# Editing a nanobody against an archaeal nucleotidyltransferase

The target is a putative nucleotidyltransferase from Archaea. The site considered here spans its N-terminal tail, the long helix that follows, a short second helix and neighbouring strands, including the one at the C-terminus.

Target sequence: MNASGSKISLADERRERAVEEFVKRATQRYGNRIRSVTLFGSVARGAAGEESEIDILVVIDEEDFRLRRKLIGLSFDILLETGGDLSVKVLSDRDFQARKTHSFLRNVLAEGAKLA

Starting nanobody: EVQLVESGGGVVQPGGSLRLSCAASGFTSYIAPMAWYRQAAGIERELIASIDMVDNTNYVDSVKGRFTISRDNSENTMYLQMNSLRAEDTGLYYCARLLLLRPGYYYWGQGTLVTVSS

Predicted starting complex, target first:
């Protein structure tokens, strides 16, 4: 689909900035622990409304409760700074590989966009 | 308004090199995933190289070792260095940028023509 020449709405500008800040900060701070970052959900399918949250899946090398909390906390900081509401889900690489053919992750992989 | 403009195409002999550029403007984010596609006559566009938000790259087998994708985010420009060109590399080369909020959608440039002829 060609969108060249389109203007980006103010709501979409906030969401894009939020996604950019999340990926930048997460990879800058925790990049050696992150295997992938994937955008998914209603925003990924192009069905998002102005108030829809942005769904992001982060796959990390191994389970780490504190890293999970830091990544989720980062999404809260970004909401306050940008107005972009991020829903961050974190899985270990082991859980991701074990479940990637199950319905949730199949949909994420089929409909999402890998950002990192 | 957002825009992608390719340049650098031309006519070269087999074994030659070209460097394609894709200048981006009007975006709020310049680290979005980007890619190069090519289209030969009568064939659908094919992905040949991609670069993600943290500069990881991927290539199709037919161009691995010959083509290099790179990006200069300070210049909002993506590049494709094409070496050891072959006749089958002839085609229209498009840059593409993922819409971060609509991942099934891409911004496309107008394309730049590469002709490899002996």
């Amino acid at each position: 689909m060609n969108a060249s020449g389109s203007k980006i709405s103010l709501a979409d500008e906030r969401r894009e900035r939020a996604v950019e800040e999340f990926v930048k900060r997460a990879t800058q701070r925790y990049g050696n622990r992150i295997r992938s970052v994937t955008l998914f959900g209603s925003v990924a399918r192009g069905a998002a409304g102005e108030e829809s949250e942005i769904d992001i899946l982060v796959v990390i090398d191994e389970e780490d409760f504190r890293l999970r909390r830091k990544l989720i906390g980062l999404s809260f900081d970004i909401l306050l700074e940008t107005g972009g509401d991020l829903s961050v889900k974190v899985l270990s690489d082991r859980d991701f590989q074990a479940r990637k053919t199950h319905s949730f992750l199949r949909n994420v992989l089929a409909e999402g966009a890998k950002l990192a | 308004e957002v825009q992608l403009v390719e340049s650098g195409g031309g006519v070269v002999q087999p074994g030659g090199s070209l460097r394609l550029s894709c200048a981006a403007s009007g975006f709020t984010s310049y680290i979005a995933p980007m890619a190069w596609y090519r289209q030969a006559a009568g064939i659908e566009r094919e992905l040949i190289a991609s670069i993600d938000m943290v500069d990881n790259t991927n290539y199709v087998d037919s161009v691995k070792g010959r083509f290099t994708i790179s990006r200069d985010n300070s210049e909002n420009t993506m590049y494709l260095q094409m070496n050891s060109l072959r006749a089958e590399d002839t085609g229209l080369y498009y840059c593409a940028r993922l819409l971060l909020l609509r991942p099934g959608y891409y911004y496309w440039g107008q394309g730049t023509l590469v002709t490899v002829s002996s």

All structures and binding effects here come from computation, and only experiments could confirm them. Residues are numbered sequentially along each chain, without an antibody numbering scheme. Each round edits the baseline, the best design so far, within the nanobody's three binding loops, CDR1, CDR2 and CDR3. The starting design cannot be placed reliably on the target.

1. What does Pro33→Thr do in CDR1? It is predicted to impair binding. Threonine frees the backbone from proline's ring and adds a hydroxyl, but neither version has a trustworthy pose, so contacts cannot explain the loss.

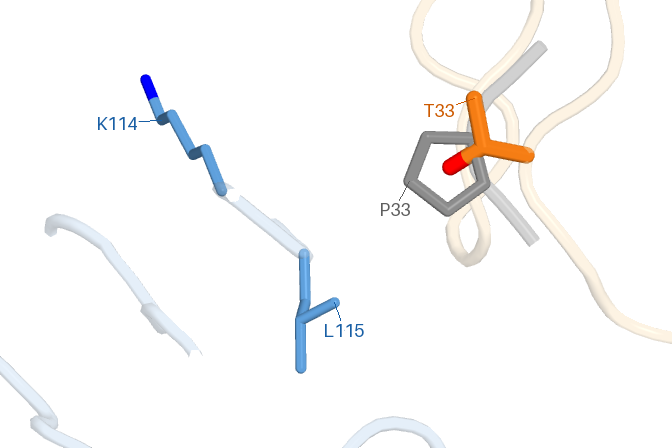
Pro33→Thr, with the old side chain in gray, the new one in orange and target residues Lys114 and Leu115 in blue. Only one of the repeated predictions is pictured each time, with dashes for its possible hydrogen bonds; only those that persist from model to model count as bonds in the text.

2. How does Ser29→Phe + Val54→Thr + Leu99→Val + Tyr107→Ser fare? Computed binding goes down. The edits change size or polarity in all three loops, and no single one can take the blame. The baseline stays.

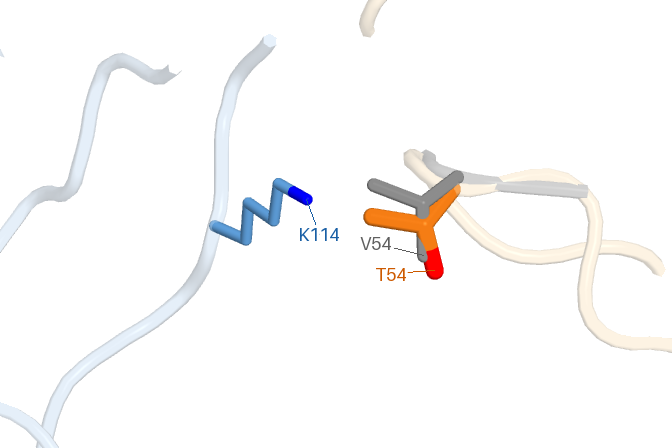
Val54→Thr beside target Lys114, with the old binder overlaid on the new pose.

3. What about Met53→Leu in CDR2? This variant is predicted to bind worse. Leucine is also hydrophobic, but it is branched where methionine is long and flexible. Shape may matter here, though there is no dependable pose to check that against.

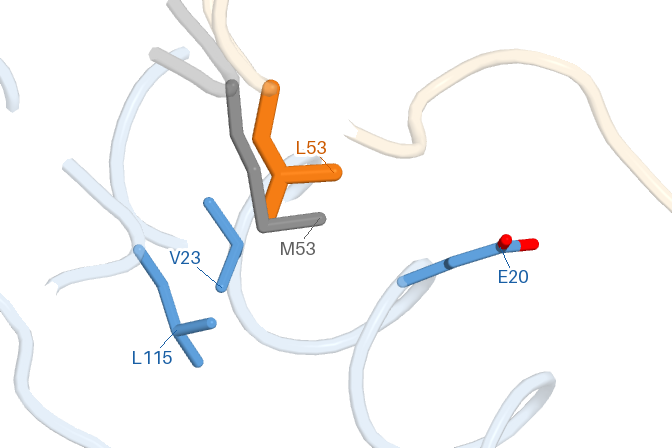
Met53→Leu with target Glu20, Val23 and Leu115.

4. What happens with Thr28→Tyr in CDR1? The edit is predicted to be neutral and is not kept. A large aromatic ring replaces a small polar side chain, and the nanobody's placement remains uncertain.

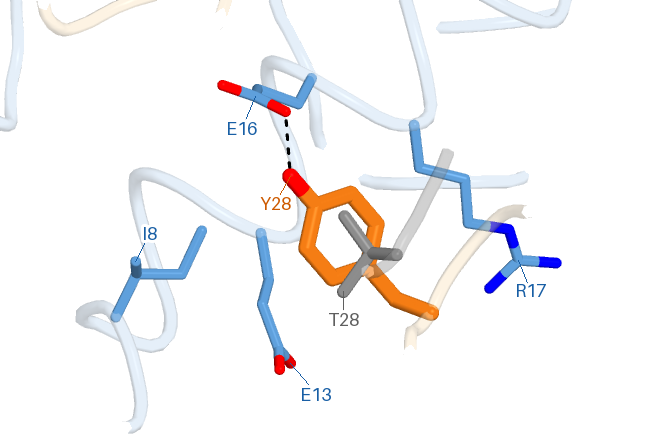
Thr28→Tyr with target Ile8, Glu13, Glu16 and Arg17.

5. How does Met53→Ile compare with the baseline? It is predicted to be deleterious. Isoleucine branches right next to the backbone and may be less adaptable than methionine, although no reliable contacts support that reading.

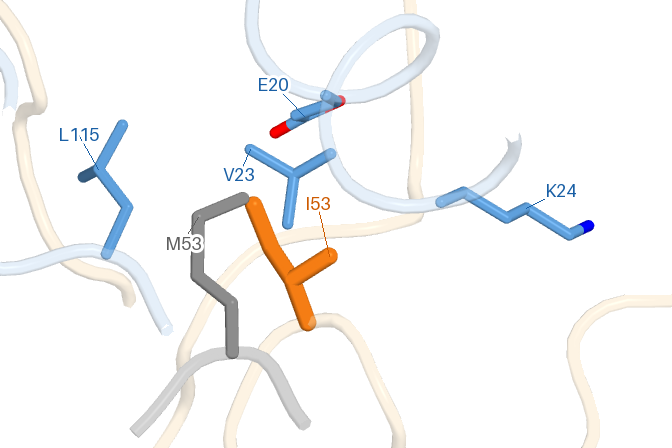
Met53→Ile with target Glu20, Val23, Lys24 and Leu115.

6. What is the effect of Pro33→Glu? Computed binding drops. With the pose unresolved, the added charge and the lost rigidity cannot be told apart. Two polar replacements now rank below proline, suggesting that its stiff, nonpolar ring is useful.

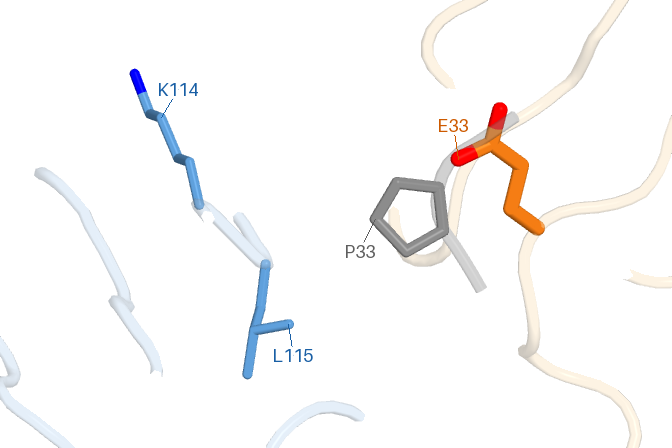
Pro33→Glu beside target Lys114 and Leu115.

7. What comes of Asp52→Phe in CDR2? The design is predicted to bind worse. A small acid gives way to a bulky hydrophobic ring, but the modelled complex is too uncertain to show why that hurts.

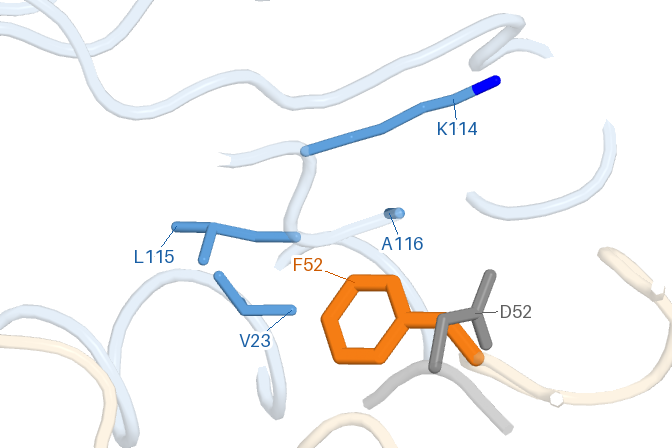
Asp52→Phe with target Val23, Lys114, Leu115 and Ala116.

8. Where does Met53→Val land? It is predicted to impair binding, again without a dependable pose. Leucine, isoleucine and valine all fall short of methionine, so hydrophobicity alone seems insufficient at this position.

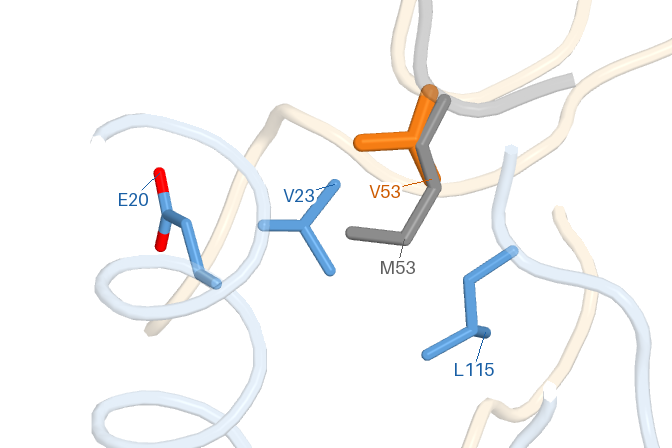
Met53→Val with target Glu20, Val23 and Leu115.

9. What does Tyr105→Gln do in CDR3? Computed binding stays about level. Swapping the aromatic ring for a polar amide leaves the placement unsettled, and the starting design remains the baseline.

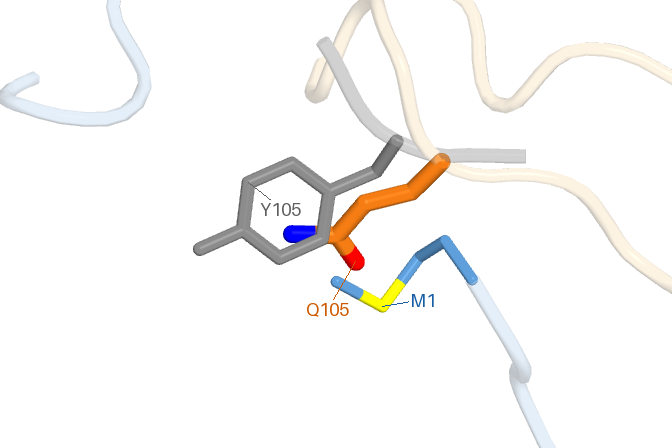
Tyr105→Gln with target Met1.

10. How does Leu101→Gly in CDR3 fare? It is predicted to bind far better and becomes the baseline. The nanobody now has a credible pose, in which Gly101 only grazes target Asp12, Arg15, Glu16 and Ile54. Since glycine has no side chain, the gain probably comes from removing an obstacle: leucine may be too bulky for this largely charged patch, or glycine may allow a turn that the loop needs.

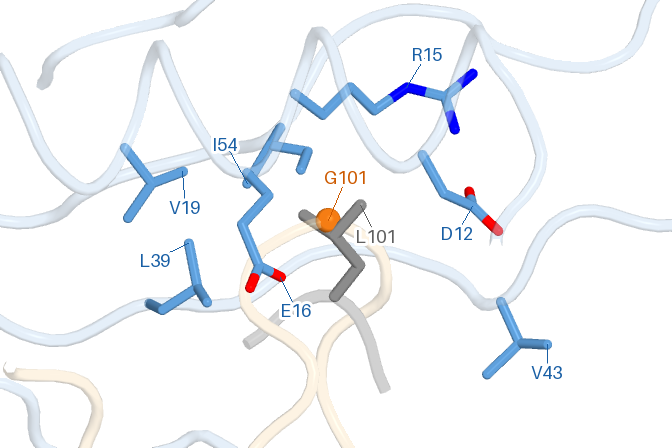
Leu101→Gly among target residues including Asp12, Arg15, Glu16 and Ile54.

11. What does Met53→Ile do on this new baseline? Computed binding falls sharply, so methionine stays. Met53 rests against target Val23 and Leu115, and its backbone hydrogen-bonds to the backbone of that leucine. With isoleucine, the nanobody no longer has a reliable placement. A flexible, unbranched chain plausibly reaches both hydrophobic residues while leaving the backbones aligned.

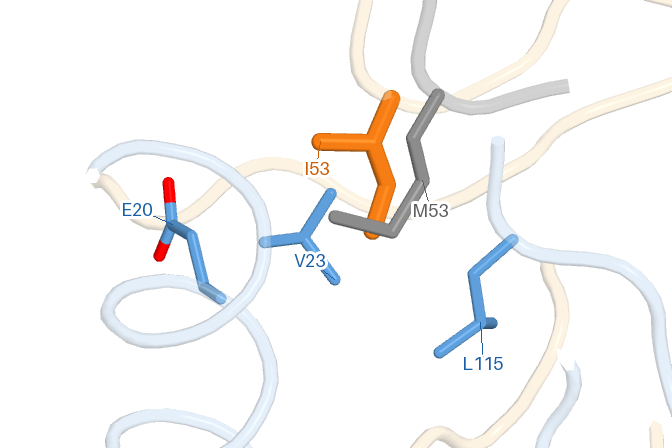
Met53→Ile shown against target Glu20, Val23 and Leu115.

12. What about Tyr30→Thr in CDR1? The edit is predicted to improve binding and is carried forward. Tyr30 has no consistent contact with the target, whereas Thr30 hydrogen-bonds to target Glu20 through both its backbone and its side chain. A short hydroxyl-bearing residue suits a carboxylate lying so close to the loop. Its neighbours adjust too: binder Ser29 moves its hydrogen bond from target Glu20 to Glu16, binder Thr28 settles against target Arg17, and binder Ile31 stops packing against target Glu20 and Lys24. The benefit may reflect this whole rearrangement.

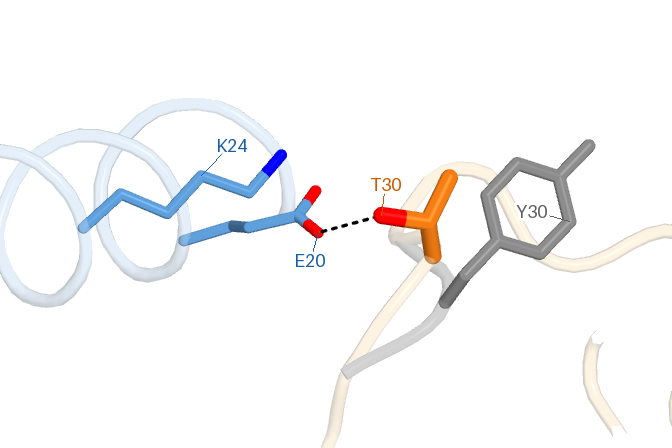
Tyr30→Thr with target Glu20 and Lys24.

13. What follows from Gly104→Glu in CDR3? It is predicted to be deleterious and is dropped. Glycine lightly brushes target Ala44, and glutamate makes equally faint contact with target Asn2, gaining no salt bridge. Nearby, binder Leu100 shifts from target Val19 and Glu20 to Arg15 and Val43, while binder Gly101 loses a backbone hydrogen bond to target Glu16. The cost therefore seems to come from disturbing the rest of the loop.

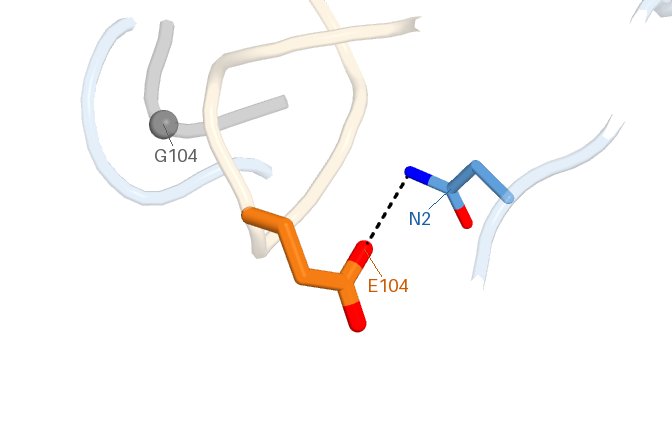
Gly104→Glu near target Asn2, with the old binder superimposed on the new pose.

14. How does Thr28→Tyr + Asp52→Met + Met53→Phe + Asn56→Tyr compare? This combination is predicted to bind far worse, and the baseline holds. Met52 gives up aspartate's salt bridge to target Lys114 and its close fit against Leu115 and Ala116. Phe53 still meets target Val23 and Leu115, but lacks methionine's backbone hydrogen bond and its contact with target Glu20. In CDR1, Ser29 and Ile31 lose hydrogen bonds to target Glu16 and Glu20, respectively. There are gains as well: Tyr28 hydrogen-bonds to target Arg17, Tyr56 lies against target Lys114, and binder Arg97 forms a salt bridge with target Glu16. The losses in CDR1 and CDR2 may outweigh these, but the four edits cannot be judged separately.

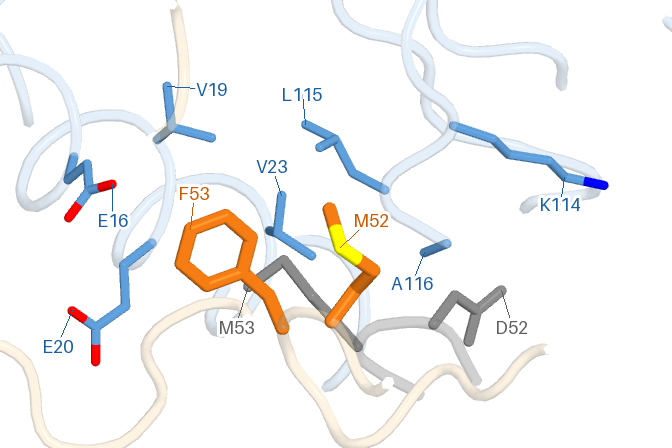
Met53→Phe + Asp52→Met with target residues including Val23, Lys114, Leu115 and Ala116.

15. What happens with Asp52→Met + Leu98→Trp + Leu100→His + Tyr107→Trp? Computed binding goes down steeply, and none of the edits is kept. In the baseline, Asp52 pairs with target Lys114, Leu98 leans on target Ala113, and Tyr107 skims the target's tail. Leu100 lies across target Glu16, Val19 and Glu20, with a backbone hydrogen bond to the first. The variant has no reliable pose to compare. Crowding by two tryptophans, a polar histidine facing valine and the missing charge pair are all possible causes.

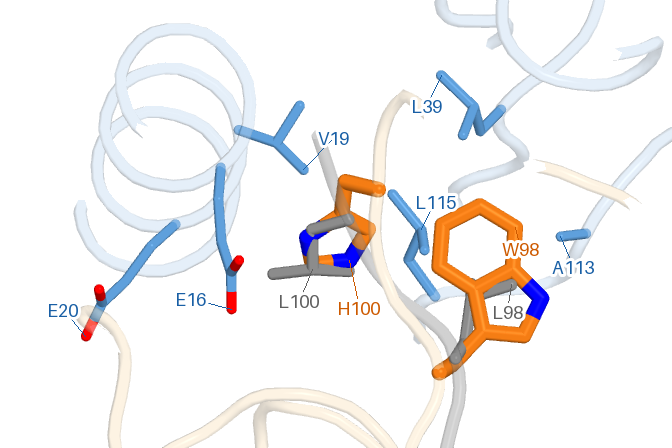
Leu100→His + Leu98→Trp with target Glu16, Val19, Glu20, Leu39, Ala113 and Leu115.

16. What is the effect of Thr28→Ser + Ser29→Arg + Leu99→Ile + Tyr107→Leu? Together they are predicted to be neutral, leaving the baseline in place. Ser28 loses threonine's contacts with target Glu16 and Arg17, and Arg29 loses serine's hydrogen bond to target Glu16. Binder Thr30 trades its hydrogen bonds to target Glu20 for simple packing, while Ile99 stays as marginal as leucine. In return, Leu107 sits against target Ser4 and binder Arg97 forms a salt bridge with target Glu16. The gains and losses appear to cancel.

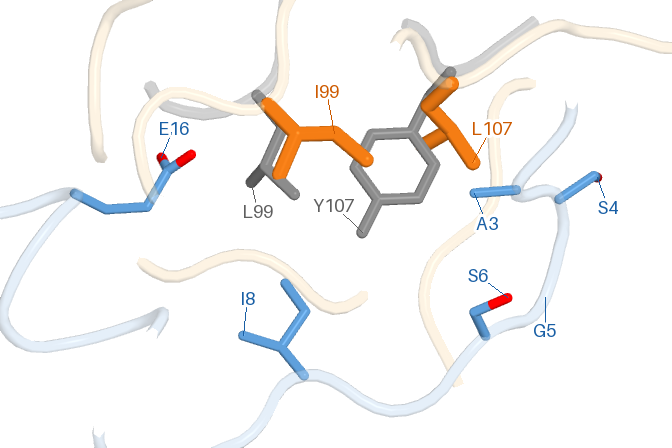
Tyr107→Leu + Leu99→Ile with target Ala3, Ser4, Gly5, Ser6, Ile8 and Glu16.

17. Where does Leu98→Ile + Leu99→Ser + Gly104→Asn + Tyr107→His land? Computed binding goes up, and all four CDR3 edits enter the baseline. Where Leu99 only brushes target Ile8 and Glu16, Ser99 hydrogen-bonds to that glutamate, and Asn104 reaches target Arg45. Ile98 sits more loosely on target Ala113 than leucine does, and His107, like tyrosine, only skims the tail. Elsewhere, target Glu16 gains a salt bridge from binder Arg97 and a backbone hydrogen bond from binder Ser29, while binder Pro103 meets target Ala113. The salt bridge from binder Asp52 to target Lys114 disappears, as do the backbone hydrogen bonds from binder Leu100 and Gly101 to target Glu16. Better polar partners for that glutamate may explain the gain, though no edit is tested alone.

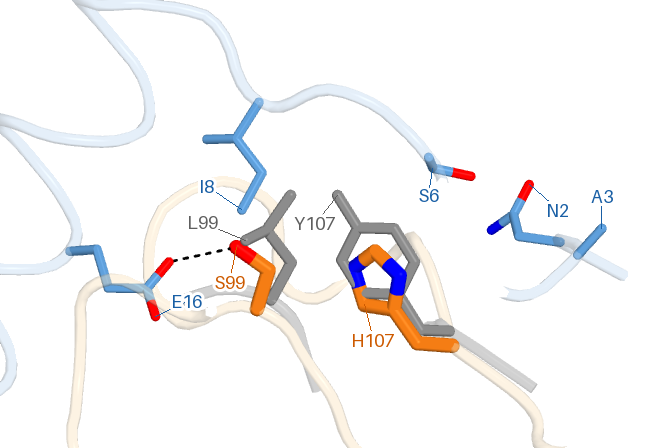
Tyr107→His + Leu99→Ser with target Asn2, Ala3, Ser6, Ile8 and Glu16.

The design from round 17 is the best overall. It carries Tyr30→Thr + Leu98→Ile + Leu99→Ser + Leu101→Gly + Gly104→Asn + Tyr107→His, has a confidently modelled interface and is predicted to bind far better than the start.

Final nanobody: EVQLVESGGGVVQPGGSLRLSCAASGFTSTIAPMAWYRQAAGIERELIASIDMVDNTNYVDSVKGRFTISRDNSENTMYLQMNSLRAEDTGLYYCARISLGRPNYYHWGQGTLVTVSS

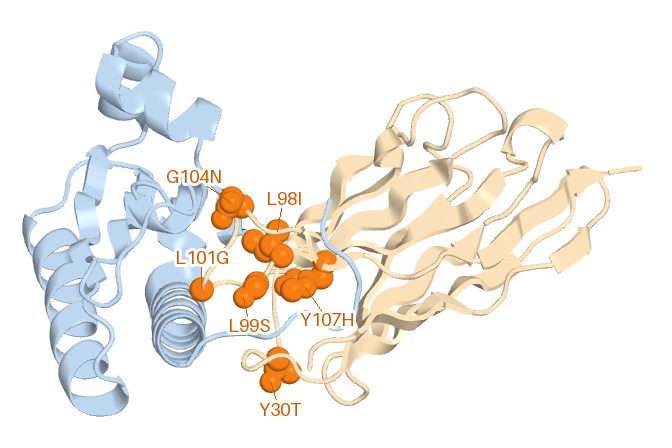
The whole final complex, with the target in pale blue, the binder in pale orange and the side chains that differ from the start as orange spheres.

What does this target want from a binder? Along the long helix, the predictions favor small polar residues and backbone hydrogen bonds. Target Glu16 is met by binder Ser29, Ser99 and the positively charged Arg97, and target Glu20 by the backbones of binder Thr30 and Ile31. The Arg97 salt bridge is not enough by itself, since it also appears in variants predicted to be neutral or far worse.

In CDR3, they favor glycine at position 101, the clearest single gain, with nonpolar residues close by. Binder Leu100 covers target Val19, and binder Pro103 fits against target Leu39, Val43, Ala44 and Ala113. Around this core, binder Arg102 and Asn104 meet target Asp12 and Arg45, while the framework's Glu1, Val2 and Trp108 engage the target's N-terminal tail.

At the C-terminal strand, they favor an unbranched methionine at binder position 53, spanning target Val23 and Leu115 and pairing backbones with the latter. Binder Pro33, Asp52 and Val54 complete that patch.

The single edits to avoid, by these predictions, are branched side chains at binder position 53, threonine or glutamate at 33, phenylalanine at 52, glutamate at 104, and a return to leucine at 101 or tyrosine at 30. Both combinations that replace Asp52 with methionine while adding several aromatic rings are predicted to be strongly deleterious.